The target is a helix-turn-helix conjugative transposon-like domain from a Bacillota protein. Its site is a largely helical surface, rich in aromatic and aliphatic side chains, together with the adjoining C-terminal tail. The binder is an antibody Fv, with its heavy chain (HC) and light chain (LC) each numbered sequentially. All structures and binding outcomes here are computational estimates, and none has been measured.

Target sequence: MNEIIDLIHLAQRGDKQAEAELVKRYEPLINKYSRQNGILNEDCKQQLTIEFILAIRRFDLDRYVKAK

Starting design: VH: QVQLQESGPGLVKPSETLSLTCTVSGGSSSRSRYDSGWIRQPPGKGLEWIGSIHSLGITNYNPSLKSRVTISVDTSKNQFSLKMNSMTAADTAVYYCARGPGSLLQLLGIDPRRYFQYWGQGTLVTVSS VL: QSALTQPPSVSGAPGQRVAISCTGSSADTGFSNIVHWYQQLPRTAPKLLIYGNDDRASGVPDRFSGSQSGTSASLVITGLQPEDEADYFCQSQDSNTLALVFGTGTKVTVL

Here is the predicted structure of the unmutated complex.
Amino acid sequence: MNEIIDLIHLAQRGDKQAEAELVKRYEPLINKYSRQNGILNEDCKQQLTIEFILAIRRFDLDRYVKAK
Amino acid sequence: QVQLQESGPGLVKPSETLSLTCTVSGGSSSRSRYDSGWIRQPPGKGLEWIGSIHSLGITNYNPSLKSRVTISVDTSKNQFSLKMNSMTAADTAVYYCARGPGSLLQLLGIDPRRYFQYWGQGTLVTVSS
Amino acid sequence: QSALTQPPSVSGAPGQRVAISCTGSSADTGFSNIVHWYQQLPRTAPKLLIYGNDDRASGVPDRFSGSQSGTSASLVITGLQPEDEADYFCQSQDSNTLALVFGTGTKVTVL
Repeated sequence: MNEIIDLIHLAQRGDKQAEAELVKRYEPLINKYSRQNGILNEDCKQQLTIEFILAIRRFDLDRYVKAK
Repeated sequence: QVQLQESGPGLVKPSETLSLTCTVSGGSSSRSRYDSGWIRQPPGKGLEWIGSIHSLGITNYNPSLKSRVTISVDTSKNQFSLKMNSMTAADTAVYYCARGPGSLLQLLGIDPRRYFQYWGQGTLVTVSS
Repeated sequence: QSALTQPPSVSGAPGQRVAISCTGSSADTGFSNIVHWYQQLPRTAPKLLIYGNDDRASGVPDRFSGSQSGTSASLVITGLQPEDEADYFCQSQDSNTLALVFGTGTKVTVL
């Protein structure tokens, strides 16, 4: 089973350690995408991090698992 | 509702740079997350993805074309553009611009549901002396 | 290094069922199992038909359906009609490069 998919499954069931691990793993990409003119924008990073957490909670895991 | 239209020259000389622009109009909110792409089709052949630019400004290119492709956006004009250097006869094709969903999970590679819902009509680019 | 292979052509009479396969060529599933389908009528741009394996795009008749099993996806057209004569392309994501890749294409001929 894909480790990221396992973490998403746990996070959707309320496991806060799994949610924190997902944030930690994607933080470098979130930082990269939060740059404005080469400088990290902390408000943008906070908003993308919240958006990421909410997106994880809403992800249709059943459809993804069926496809695999 | 969302409409895309390609514009640019239909004839390009060998070794020169192709420059195409896609103008987007219609009902999308400027705050939506979306992915804008360029796809080409040589006459009588299949579709080849060239690259995409996300609404967050992140670009992603076909590895086989990456060295000579640049995709950019002009948000003030609702436009995104393709530049392709060093054109050859093999680059003769219909060039399409297209747009689809660009959720954060799609951008991060977690959600593989990356597809193009809206397409331009296409513009033929011929590479010839 | 992945290719999405489709049969070059399929044909059927009006009212019949045709199916189009989309098969990955990678030994280790070089593509995502999530496949999208496009219809391209003669001299027109592609049009999204099915996304996420089995969801129909807005306005697509229910005689078009998609499915996925293993490393292969399938587009099925039931009740084949003359206006279904077109090229059909699958599309997925390369798992290694995250590049978007279209299948080789299938011409549907209505007899």

At the start, CDR-H3 lies across target Y26, L29, Y33, F52, A55, I56 and F59, with charged contacts nearby at target E51 and R63. Each mutant is compared with the parent, the best design up to that point.

## Mutant 1: HC D111W

HC D111W is predicted to diminish binding sharply. In the parent, this CDR-H3 aspartate rests against target F59. Tryptophan might seem a natural partner for an aromatic ring, but the mutant has no reliable bound structure. The indole may be too bulky for this part of the loop.

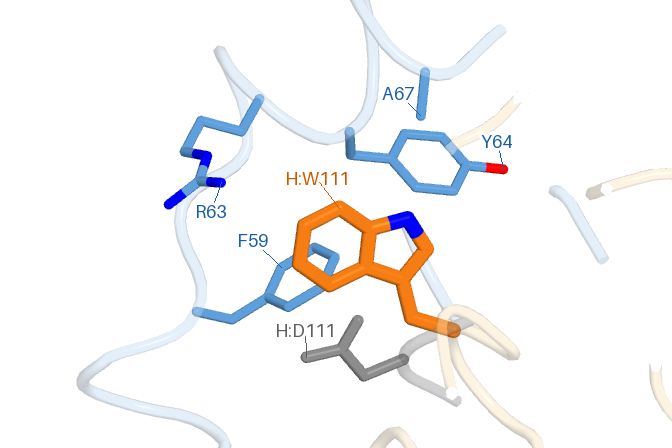
HC D111W near target F59, R63, Y64 and A67, with the old side chain gray, the new one orange and target residues blue. The close-ups each come from a single predicted structure, whose polar contacts are dashed; the text counts only contacts that most of the models share.

## Mutant 2: HC D111S

Predicted binding also falls steeply with HC D111S. The aspartate's contact with target F59 gives way to an uncertain binding mode. Since a small replacement fares as poorly as a large one, bulk alone is an unlikely explanation. The aspartate's charge or shape may help organize CDR-H3.

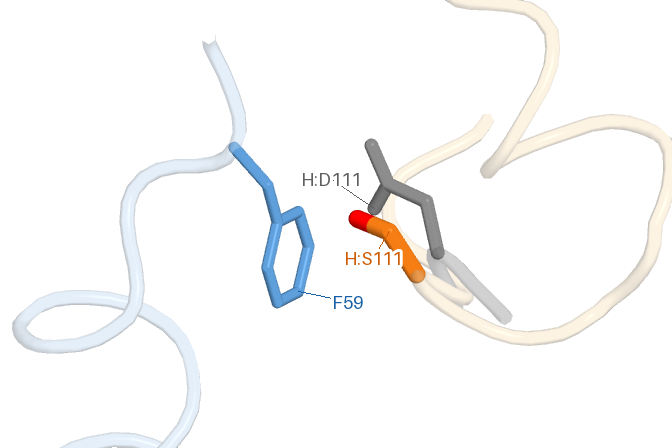
HC D111S beside target F59.

## Mutant 3: LC G52K

The CDR-L2 edit LC G52K is predicted to diminish binding greatly. Glycine only grazes target R63, whereas lysine puts a positive charge close to it, and LC N33 stops packing against target A67. Repulsion is a plausible cause, perhaps compounded by crowding where there was no side chain.

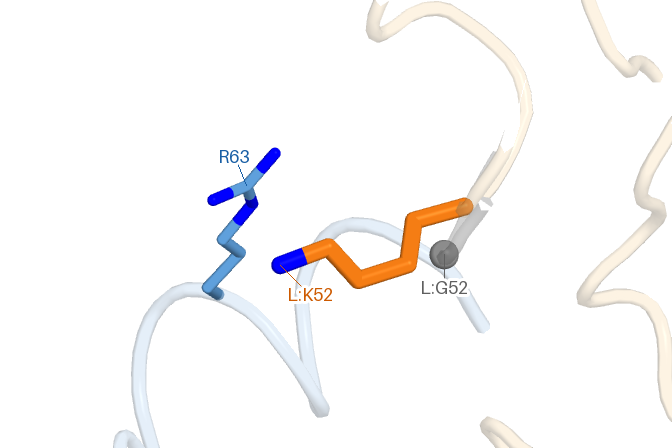
LC G52K beside target R63.

## Mutant 4: HC R113I

With HC R113I, modelled binding diminishes markedly. The parent's CDR-H3 arginine sits near the like charge of target R63, and isoleucine replaces that pairing with a packing contact. However, HC L107 loses its contact with target Y33. The β-branched side chain may disturb the loop enough to outweigh any relief from repulsion.

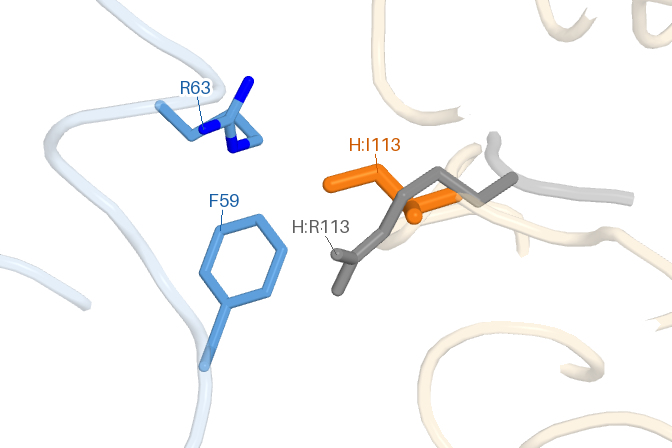
HC R113I with target F59 and R63.

## Mutant 5: HC L104N

HC L104N brings a large predicted loss of binding. The CDR-H3 leucine packs against target E51 and F52, while the asparagine mutant cannot be placed with confidence. The two side chains are similar in size, which suggests that polarity is the problem: an amide is a poor cover for the F52 ring.

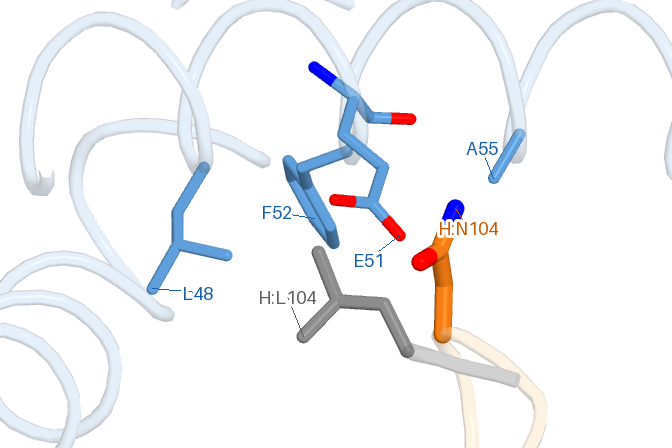
HC L104N laid onto the parent's pose, with target L48, E51, F52 and A55.

## Mutant 6: HC Q117D

HC Q117D is predicted to boost binding and becomes the parent. Neither residue at this position near the end of CDR-H3 makes a lasting target contact. Elsewhere, HC R113 no longer sits close to target R63, and both it and LC I34 now pack against target Y64. HC I110 loses contact with target F52, and LC N33 loses its hydrogen bond to the target A67 backbone. The effect is probably indirect, perhaps through the added negative charge adjusting the arginine-bearing loop.

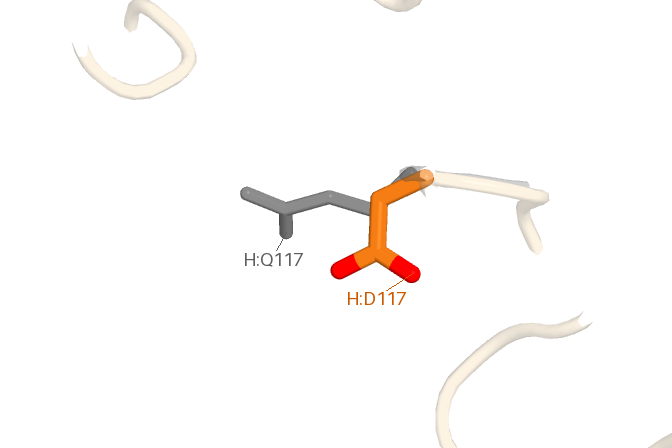
HC Q117D, with no target residue close enough to be drawn.

## Mutant 7: HC L105I

Binding is predicted to diminish substantially with HC L105I. Isoleucine touches target F52, A55, I56 and F59 just as this CDR-H3 leucine does, and HC L56 even gains a contact with target L48. The contacts do not explain the loss, though moving the branch closer to the backbone could spoil a close fit.

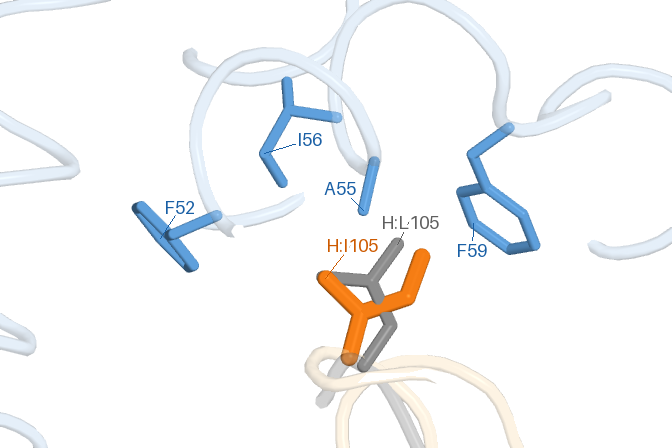
HC L105I among target F52, A55, I56 and F59.

## Mutant 8: HC R33T

HC R33T is expected to diminish binding severely. The parent's CDR-H1 arginine forms a salt bridge with target E51, and with threonine no dependable complex emerges. Threonine is polar but short and uncharged, so it probably cannot replace that link.

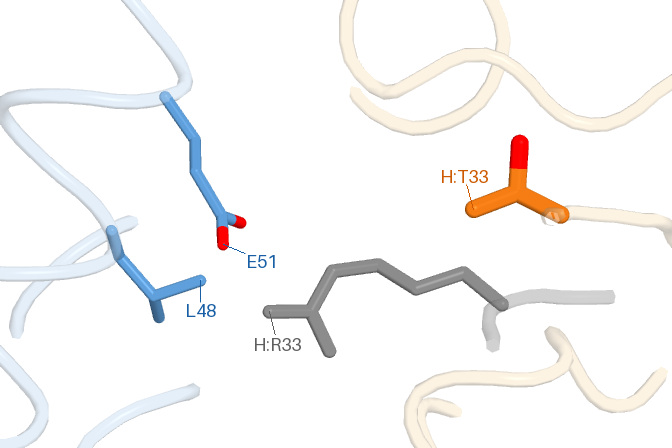
HC R33T with target L48 and E51.

## Mutant 9: HC R33V

A large drop in predicted binding follows HC R33V too. Valine gives up the salt bridge to target E51, and the binder's placement becomes uncertain. A short hydrocarbon side chain seems no better suited to this acidic partner than threonine's hydroxyl.

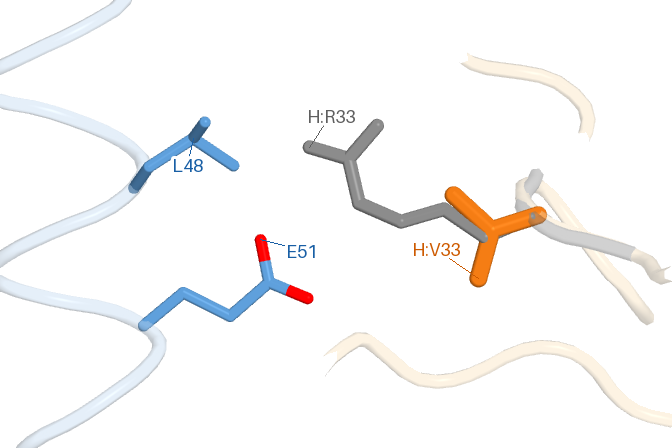
HC R33V laid onto the parent's pose, with target L48 and E51.

## Mutant 10: HC R113M

HC R113M leaves predicted binding essentially unchanged, so the parent stays. Arginine now hydrogen-bonds to target Y64 and packs against it, whereas methionine packs against target R63. LC I34 also gains contact with R63, HC R33 adds packing against target E51, and LC N33 recovers its hydrogen bond to the target A67 backbone.

The charge at HC 113 thus appears dispensable. A long, flexible side chain may suit it better than isoleucine, although that edit was made in an earlier parent.

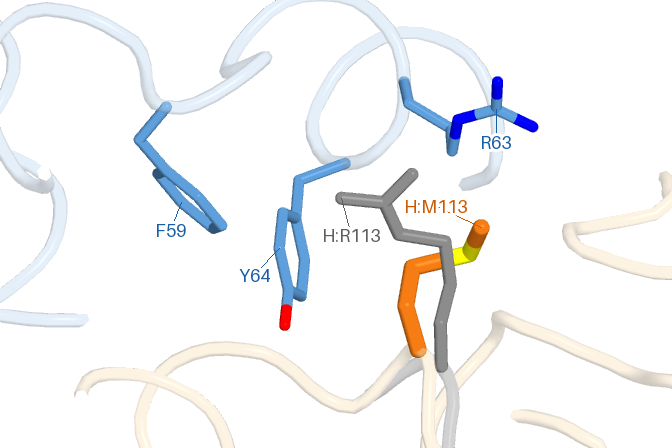
HC R113M with target F59, R63 and Y64.

## Mutant 11: HC I110H

For HC I110H, the prediction is greatly diminished binding. In the parent, this CDR-H3 isoleucine packs against target Y26 and F59, but the histidine mutant has no trustworthy bound arrangement. A flat, polar imidazole probably fits these aromatic neighbours less well than a branched hydrocarbon.

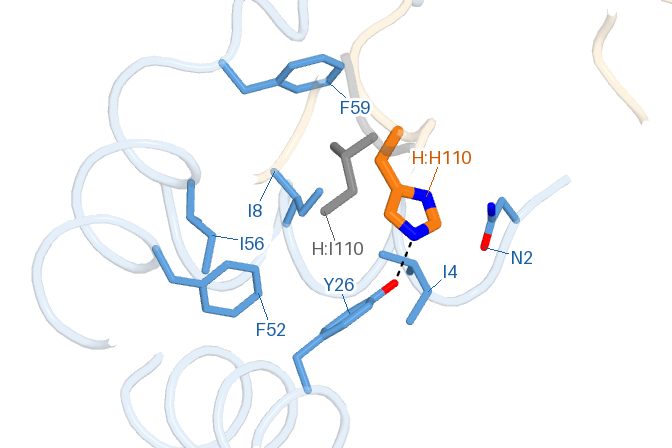
HC I110H with surrounding target residues, including Y26, F52, I56 and F59.

## Mutant 12: HC R33F

HC R33F is predicted to diminish binding heavily. Phenylalanine restores bulk but cannot form the salt bridge to target E51, and the complex is again poorly defined. Together with threonine and valine, this points to arginine's charge and reach as the useful properties.

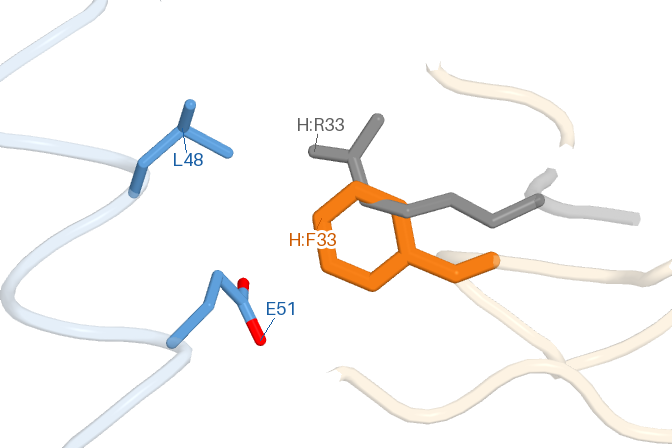
HC R33F with target L48 and E51.

## Mutant 13: LC S32K

LC S32K boosts predicted binding and is carried forward alongside HC Q117D. The CDR-L1 serine has no persistent target contact. Lysine lies along target R63, Y64, V65 and K66, hydrogen-bonds to the R63 backbone, and pairs its own backbone with that of Y64. Nearby, LC G30 gains a main-chain hydrogen bond with target K66, and LC F31 gains packing against target I5 and V65.

CDR-L1 appears to fasten onto the tail as a short strand. Unlike the lysine at LC 52, this one finds packing and backbone partners, which may offset the nearby positive charges.

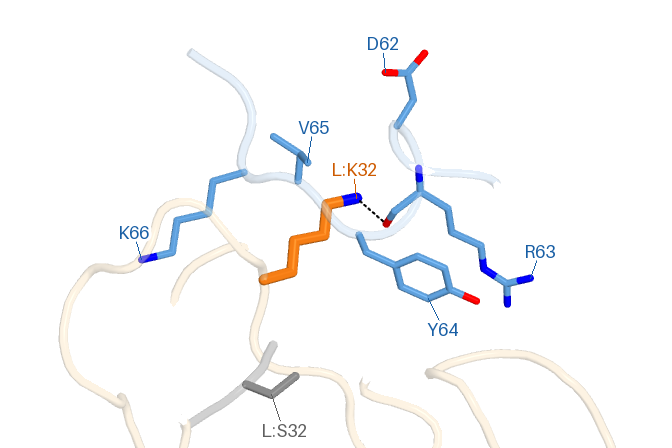
LC S32K, with the parent laid onto the new pose, beside target D62, R63, Y64, V65 and K66.

## Mutant 14: LC F31L

Predicted binding holds about steady with LC F31L, and the edit is not kept. The CDR-L1 phenylalanine packs against target M1, I5, Y64 and V65, while leucine retains only I5 and Y64. Covering those residues may supply most of what phenylalanine contributes.

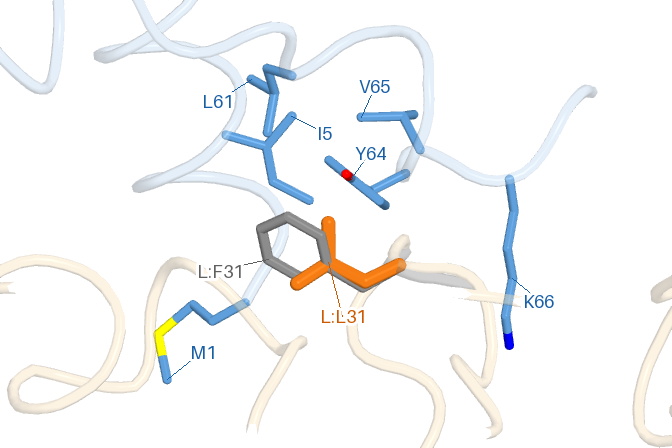
LC F31L with target M1, I5, L61, Y64, V65 and K66.

## Mutant 15: HC P112V

HC P112V is predicted to diminish binding considerably. The CDR-H3 proline packs against target Y64, but valine hardly reaches it, and the binder shifts. HC I110 loses target F59, HC R113 loses its hydrogen bond to Y64, and LC G30 loses its backbone pairing with target K66.

New contacts appear: HC I110 hydrogen-bonds to Y64 through its backbone, HC D111 packs against Y64, and LC N53 hydrogen-bonds to the target A67 backbone. These apparently fail to compensate, suggesting that proline's rigidity keeps the interface aligned.

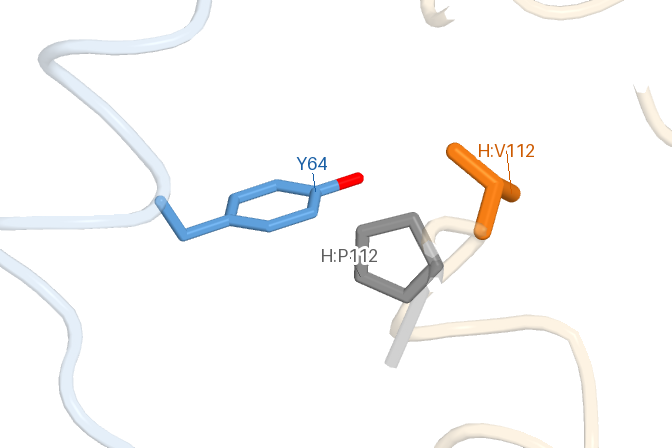
HC P112V beside target Y64.

## Mutant 16: HC R113P

Modelled binding diminishes drastically with HC R113P. Arginine's hydrogen bond and packing with target Y64 give way to an unresolved binding mode. Methionine is tolerated without that bond, so the likelier cause is proline's short ring and restricted backbone distorting CDR-H3.

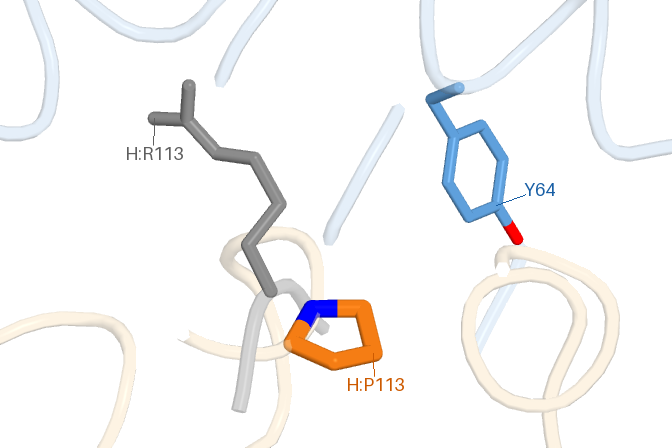
HC R113P beside target Y64.

## Mutant 17: LC F31Y

LC F31Y is predicted to boost binding and joins the parent. Tyrosine keeps phenylalanine's contacts with target M1, I5, Y64 and V65, while LC K32 stops packing against target R63. No new hydrogen bond appears, so the contacts leave the gain unexplained. The hydroxyl may suit a partly exposed edge while the ring preserves the packing.

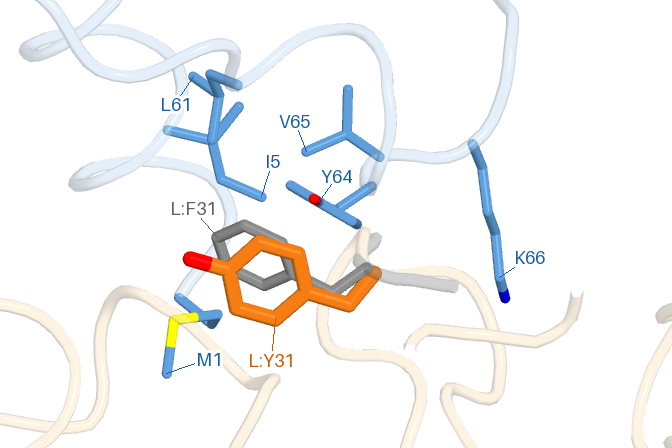
LC F31Y with target M1, I5, L61, Y64, V65 and K66.

## Mutant 18: HC L105W

With HC L105W, binding is expected to diminish sharply. Leucine nestles among target F52, A55, I56 and F59, whereas tryptophan leaves no convincing bound structure. The indole is probably too large. Given the isoleucine result, this spot seems to select for shape as well as hydrophobicity.

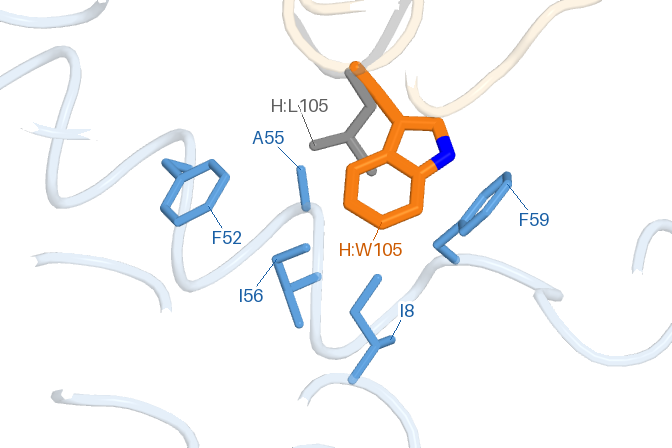
HC L105W laid onto the parent's pose, with target I8, F52, A55, I56 and F59.

## What the target wants

The best design carries HC Q117D and LC F31Y/S32K. Its predicted binding is far stronger than the starting design's, and its interface is modelled with confidence.

Final design: VH: QVQLQESGPGLVKPSETLSLTCTVSGGSSSRSRYDSGWIRQPPGKGLEWIGSIHSLGITNYNPSLKSRVTISVDTSKNQFSLKMNSMTAADTAVYYCARGPGSLLQLLGIDPRRYFDYWGQGTLVTVSS VL: QSALTQPPSVSGAPGQRVAISCTGSSADTGYKNIVHWYQQLPRTAPKLLIYGNDDRASGVPDRFSGSQSGTSASLVITGLQPEDEADYFCQSQDSNTLALVFGTGTKVTVL

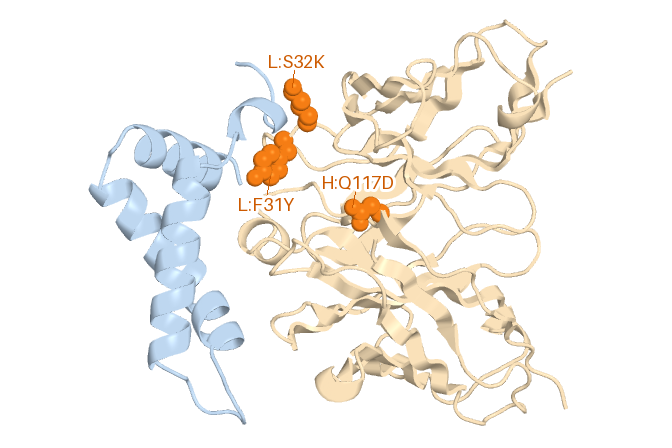
The final complex, with the target pale blue, the binder pale orange and side chains that differ from the start as orange spheres.

The predictions favor an aliphatic CDR-H3 against the target's helices: leucine at HC 104 against E51 and F52, leucine at HC 105 among F52, A55, I56 and F59, and isoleucine at HC 110 against Y26, F52 and F59. HC I58, L107 and L108 cover target Y33, though they are not varied here. Arginine is preferred at HC 33 for target E51. HC D111 and P112 are best retained, HC 113 accepts long, flexible arginine or methionine, and aspartate at HC 117 seems to help indirectly.

At the target's termini, the predictions favor tyrosine at LC 31 against M1, I5, Y64 and V65, and lysine at LC 32 along the tail, supported by CDR-L1 backbone hydrogen bonds. Acidic LC D54 and D55 form salt bridges with target R63.

The same predictions argue against polar replacements at HC 104 and 110, extra bulk or β-branching at HC 105, uncharged residues at HC 33, isoleucine or proline at HC 113, and lysine at LC 52 beside target R63.